Interviewer: A phenylalanine on a strand flanked by helices marks this site on a DUF302 domain-containing protein from Pasteurellaceae. The binder is a nanobody, numbered sequentially rather than by an antibody scheme.

Target: METVEKIKHAVTEKGMKVFTVIDHQAAAKEAGLEMPFSSVVVFGTPKAGTPMMLKSPTLAIDLPIKVLVWEDTKGEVFVTLNDTDTIGKKHGLTEEVYGKLKGAEKLVPTVVTQK

Starting binder: QVQLVESGGGSVQAGGSLRLSCAASGNTFKPKNAGWFRQAPGKEREGVAALIWSYGTTYYADSVKGRFTVSLDNAKNTVYLQMNSLKPEDTALYYCAASNNITIHLSTLLLAFDYWGQGTQVTVSA

This is the structural model for those sequences.
Amino acid sequence: METVEKIKHAVTEKGMKVFTVIDHQAAAKEAGLEMPFSSVVVFGTPKAGTPMMLKSPTLAIDLPIKVLVWEDTKGEVFVTLNDTDTIGKKHGLTEEVYGKLKGAEKLVPTVVTQK
Amino acid sequence: QVQLVESGGGSVQAGGSLRLSCAASGNTFKPKNAGWFRQAPGKEREGVAALIWSYGTTYYADSVKGRFTVSLDNAKNTVYLQMNSLKPEDTALYYCAASNNITIHLSTLLLAFDYWGQGTQVTVSA
């Protein structure tokens, strides 16, 4: 939970928008199932994403940028990031075009590894 | 299957330097994460250094900050660990690790990994 709030705060401070947080654990509970903590922070900026989607409309299936915060069965907490090189190449984009996605996601490793 | 092979280990006196290398055998496998771990006799394995390939972000254990540098050679698909100002407490079996995804383990503040090498011994004499 605290890690999710750290990420939301950091991206907002950098001028990005948090579009939503997908709470998989809450969704599982609503279906009568149990799972460990798992939440996806969905964030980005239309200013960066729109030009890329104009070049390759199918990129929209992989945007906005997503970061997963999850807990294993032992209670250890992990943060999993998108691989923006794979996403950009999947949609036929050059690194010059999709490189802005790297900048946005690079913030997350920095924030979650700060003491 | 990805096989990781470490090299460059050996014996050195305190204050010396060594450079470890880690290469993936076979094909053009390009990891998303790469890192170095070490395990001294009778101790738990600990994270030493790691990097995220696509973002250029690096991580270091506090005990090695300023002395060790992790780096990547894209052309050779090889990860290096430059170890300077070595101390006897750096003596350990050093492991290379890699992963196909970008995952950070928050309790260690290092990257999580799927593939591991067999290790290379580093011995630092007083």

Designer: That is target F78, and the binder's CDR3 runs along its strand. Every structure and binding effect here is a model's prediction, plausible but unmeasured.

Interviewer: The first trial makes S54K and I104L. In CDR2, S54 grazes target D83, D85 and K102. In CDR3, I104 pairs its backbone with target V79 and rests on P109. Does binding improve?

Designer: No, it is predicted to be worse. The model cannot place this binder with confidence, so neither replacement can be singled out.

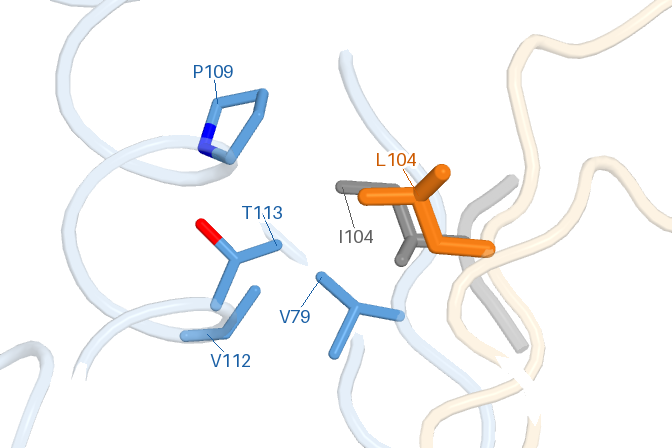
I104L near target V79, P109, V112 and T113, with the old side chain gray, the new one orange and target residues blue. Each close-up shows one of several predicted models, with close polar atoms joined by dashes; some don't hold up in repeat predictions, and the text doesn't count them.

Interviewer: Next, Y55F and L109N. Y55 in CDR2 lies against target L81, K102, E105 and K106, hydrogen bonding to E105 and the N82 backbone. L109 in CDR3 touches target T113. Good or bad for binding?

Designer: Neither, as modelled. Lacking the hydroxyl, F55 loses those bonds and rests on target P109 instead, while N109 still touches T113. Binder K32 gains a salt bridge to target D85 but loses its bond to T86, so the changes may offset each other.

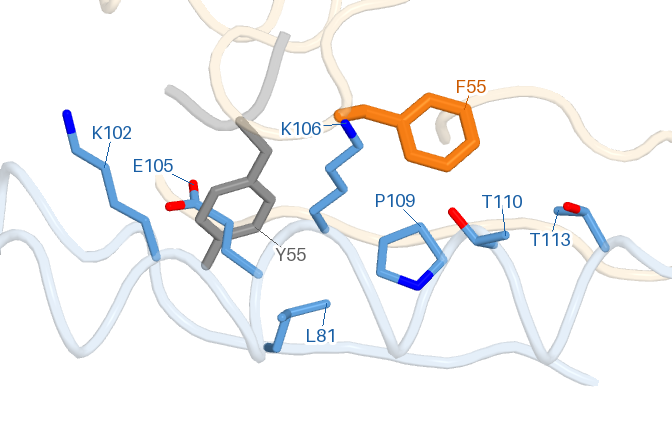
Y55F near target L81, K102, E105, K106 and P109.

Interviewer: Now S107Q and L111P, both in CDR3. S107 hydrogen bonds to target E76, and L111 has no lasting contact. A weaker or stronger partner?

Designer: Stronger, the prediction suggests, and this becomes the incumbent. The longer Q107 lies against E76 and bonds to the target's V77 backbone, and binder I104 gains target T113. P111 makes no steady contact but might stiffen the loop. Either replacement could be responsible.

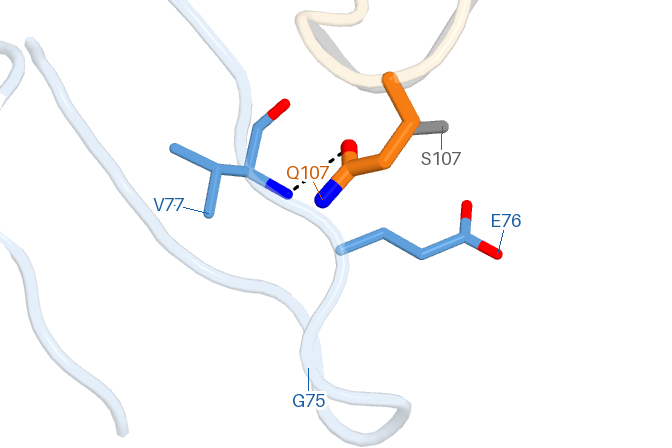
S107Q near target G75, E76 and V77.

Interviewer: Take Q107A with A112E. Q107 has those contacts, and A112 in CDR3 sits against target F78. In deciding what to keep, should we expect worse binding than the incumbent's?

Designer: Yes, worse. A107 loses steady contact, while E112 still meets F78. A charge beside that aromatic ring may be costly, but the two replacements are confounded here.

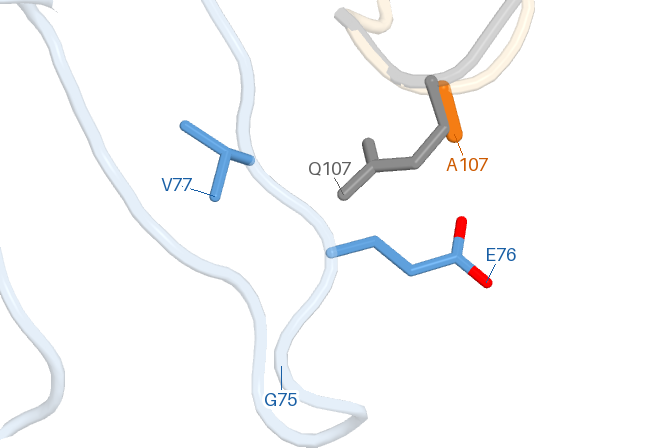
Q107A near target G75, E76 and V77.

Interviewer: Evaluate T108R, at a CDR3 position with no stable target contact: better, worse or equivalent?

Designer: A better predicted binder, and the new incumbent. R108 has no stable contact either, and binder I104 loses target T113, so contacts don't explain it. Attraction toward the target's acidic E76 is only a guess.

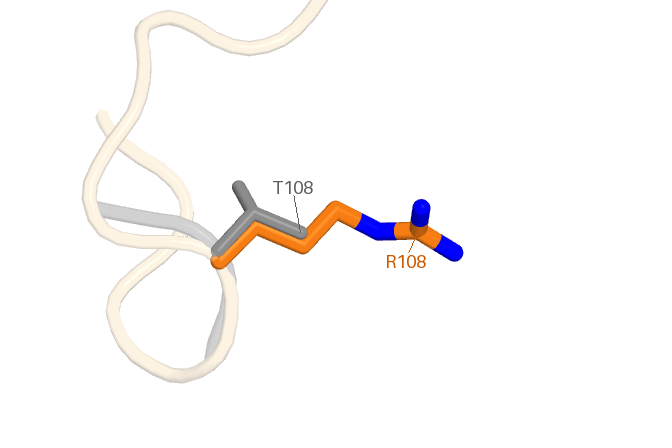
T108R, with no target residue close enough to draw.

Interviewer: Then T57L and H105N. T57 in CDR2 just brushes target K106. H105 in CDR3 hydrogen bonds to target E76 and lies against E76 and F78. Does this undermine the incumbent?

Designer: No, it is predicted to keep pace, and the incumbent stays. L57 reaches target P109. The smaller N105 keeps the bond and F78 but stops packing on E76. Binder R108 forms a salt bridge with E76, and I104 regains target T113. Gains and losses may cancel.

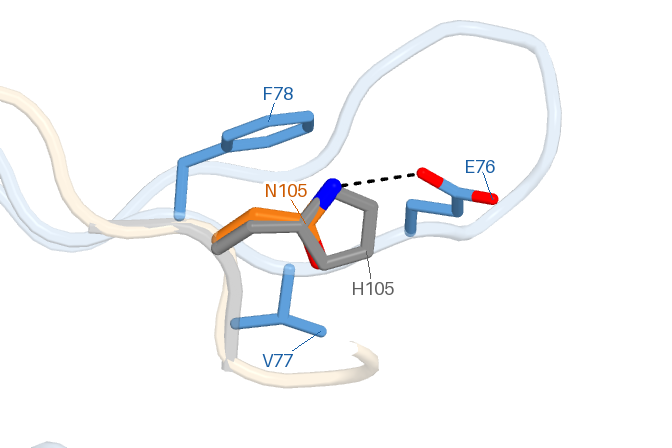
H105N near target E76, V77 and F78.

Interviewer: Does H105Y, at that same spot by target E76 and F78, improve binding?

Designer: No, computed binding is worse. Y105 keeps the histidine's contacts, though binder Y55 loses its bond to target E105. Perhaps the larger ring shifts the binder slightly, but nothing local explains the drop.

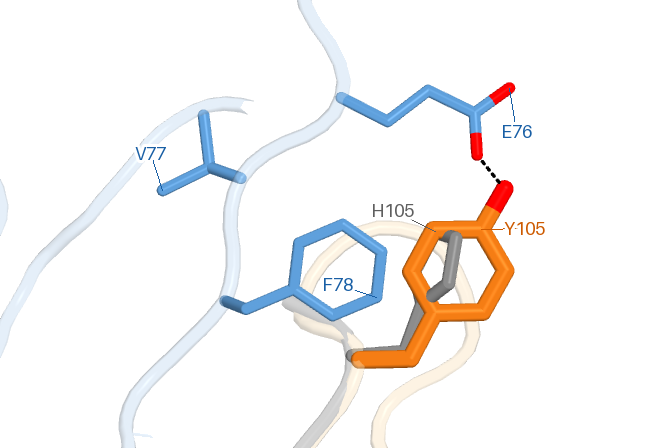
H105Y near target E76, V77 and F78.

Interviewer: H105N and A112V replace two residues that touch target F78, the histidine also engaging E76. Good or bad?

Designer: Bad, in the prediction. Both still touch F78, and N105 bonds to E76 without packing on it. Binder K32 and R108 gain salt bridges, but Y55 lets go of target E105, and binder I102 moves from target D83 to E105. Changing both neighbours of F78 may reseat the binder.

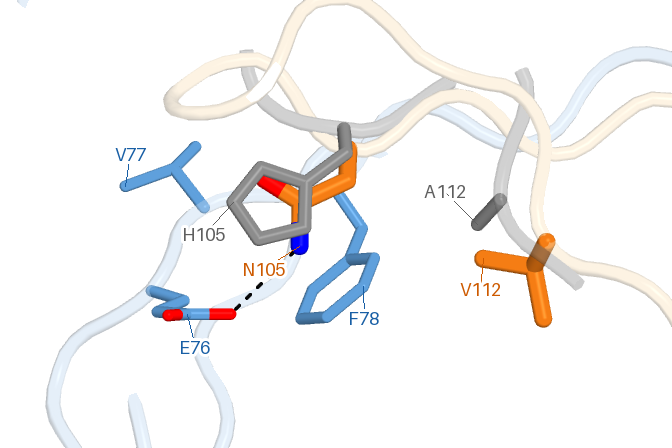
H105N and A112V near target E76, V77 and F78.

Interviewer: Consider L109N alone. In the incumbent, this leucine lies against target T113 and K115. Weaker or stronger?

Designer: Apparently neither, by the model, so it isn't kept. N109 gives up K115 but still touches T113 and bonds to its backbone, while binder S54 bonds to target D85. Polar contacts seem able to stand in for the lost packing.

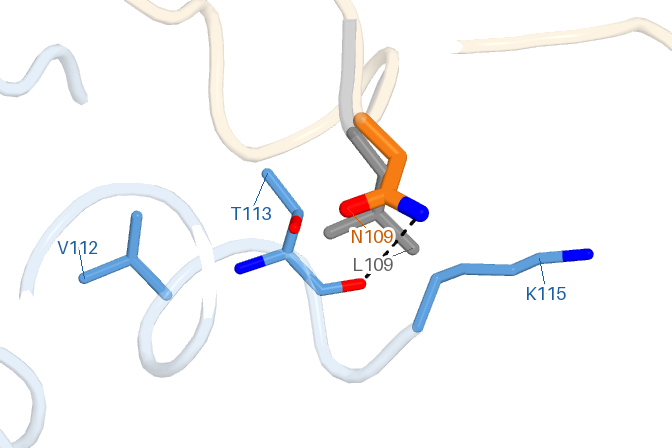
L109N near target V112, T113 and K115.

Interviewer: Now N33V and A112V. N33 in CDR1 has no regular target contact, and A112 meets target F78. Should this bind worse than the incumbent?

Designer: No, about the same is expected, and nothing carries forward. V33 makes no steady contact, and V112 stays on F78, so valine seems to fit here. Binder S54 and Y55 gain target D85 and T84 respectively, while Y55 loses target P109 and I104 loses target V112.

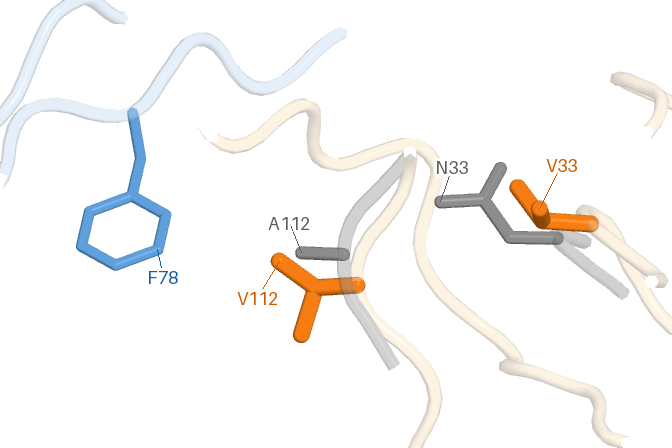
A112V and N33V, with target F78.

Interviewer: Evaluate N101T with L109N. N101 in CDR3 has no lasting contact, and L109 rests on target T113 and K115.

Designer: Equivalent, as computed, so the incumbent stands. T101 only skims target T80, and N109 keeps just T113. Binder S54 bonds to target D85, while I104 loses target V112, plausibly an even exchange.

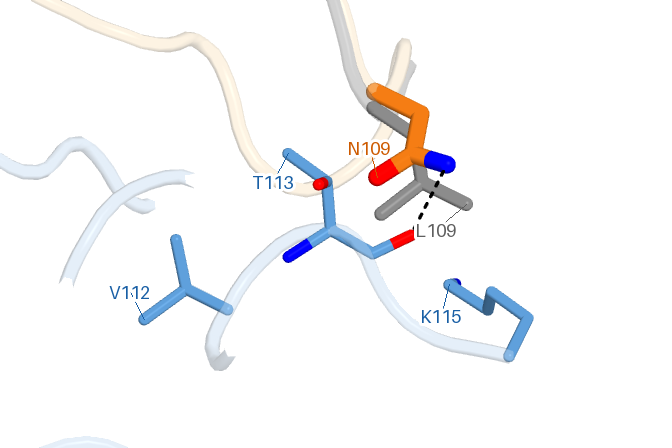
L109N near target V112, T113 and K115.

Interviewer: Does Q107A alone, replacing the glutamine at target E76 and V77, undermine the incumbent?

Designer: No, predicted binding holds level, and we stay with Q107. Alanine loses those contacts, while binder I104 picks up target T113. The glutamine seems dispensable, which points toward A112E in the earlier loss, though that binder lacked R108.

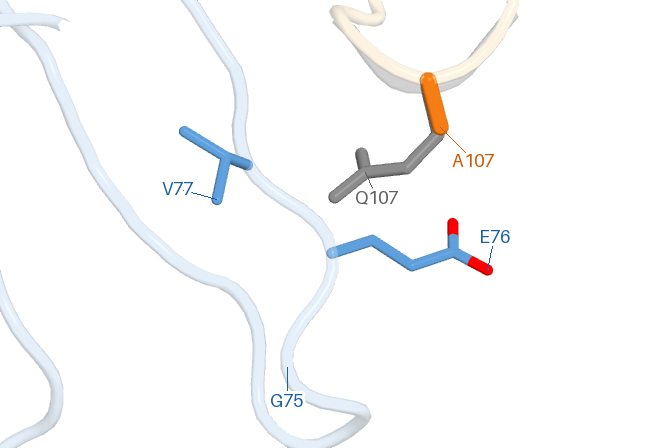
Q107A near target G75, E76 and V77.

Interviewer: Next, P31I and T57L. P31 in CDR1 has no steady contact, and T57 grazes target K106. Does binding go up?

Designer: Yes, the predicted gain is large, making this the incumbent. L57 covers target K106 and P109, whose carbon-rich surfaces suit leucine. Binder S54 bonds to target D85, Y55 gains L81, and binder L106 gains target F78, though I102 loses D83. I31 makes no stable contact, but removing proline may relax CDR1. Since T57L with H105N brought no gain, leucine cannot take sole credit.

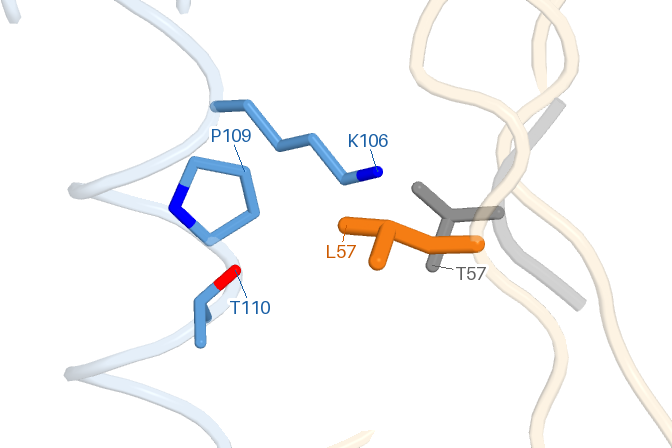
T57L near target K106, P109 and T110.

Interviewer: S99A alters a CDR3 residue with no persistent target contact. Good or bad?

Designer: Neither, the model says, so it is set aside. A99 has no such contact either, and the hydroxyl seems unimportant.

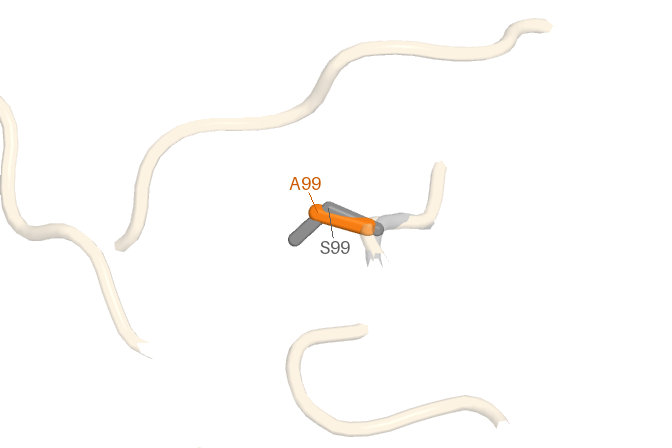
S99A, with no target residue close enough to draw.

Interviewer: Take Y55Q and L57V. Y55 now spans target L81, K102, E105, K106 and P109, hydrogen bonding to E105 and, through backbone, K106. L57 covers K106 and P109. Weaker or stronger?

Designer: Far weaker, as predicted. Q55 bonds to the E105 backbone and touches K106 and P109, but loses L81 and K102. The shorter V57 falls out of contact. Binder S54, Y59 and I104 lose target D85, T113 and V112 respectively. This helix probably needs bulky partners, though the blame cannot be divided.

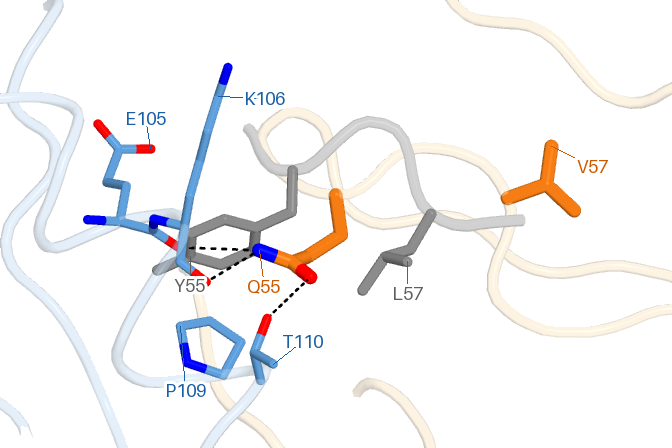
Y55Q and L57V near target E105, K106, P109 and T110, with the old binder laid onto the new pose.

Interviewer: Now L109N with A112V. L109 lies on target T113 and K115, and A112 on target F78. Should this bind worse than the incumbent?

Designer: Yes, far worse in the model. N109 loses K115 but touches T113 and bonds to its backbone, and V112 keeps F78. Binder S54 loses target D85, and Y55 loses L81 and its backbone bond to K106. Each replacement appeared in neutral trials before, so either their combination or the newer incumbent may leave less room to adjust.

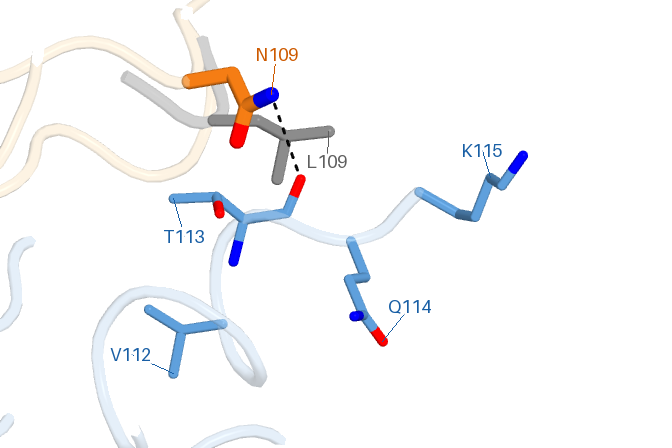
L109N near target V112, T113, Q114 and K115.

Interviewer: Which design is best overall?

Designer: The one carrying P31I, T57L, S107Q, T108R and L111P. It is predicted to bind far better than the start, with a confidently modelled interface.

Final binder: QVQLVESGGGSVQAGGSLRLSCAASGNTFKIKNAGWFRQAPGKEREGVAALIWSYGLTYYADSVKGRFTVSLDNAKNTVYLQMNSLKPEDTALYYCAASNNITIHLQRLLPAFDYWGQGTQVTVSA

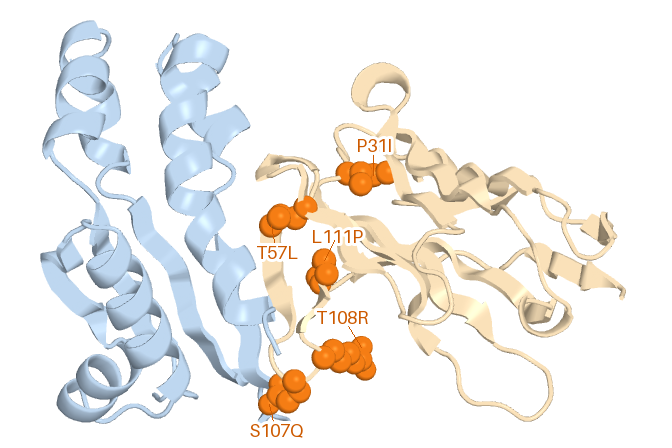
The whole final complex, with the target pale blue, the binder pale orange and side chains that differ from the start as orange spheres.

Interviewer: What does this target want from a binder?

Designer: The predictions favor a CDR3 that pairs with its strand: binder I102, I104 and L106 make backbone bonds to target L81, V79 and V77, with hydrophobic side chains packed alongside. Around target F78 they favor T103, which bonds to T80, histidine at binder 105, which bonds to E76, and a small, uncharged residue at binder 112.

On the helix carrying target K106 and P109, they favor an aromatic at binder 55 and leucine at 57, best with isoleucine at 31. Binder K32 and S54 supply polar partners for target D83 and D85. Arginine at 108 is favored without a steady contact, while 99 and 107 look tolerant.

They argue against tyrosine at binder 105, shrinking 55 and 57 together, S54K with I104L, and probably glutamate at 112. They also caution against combining replacements just because each looks harmless elsewhere, as with A112V alongside H105N or L109N.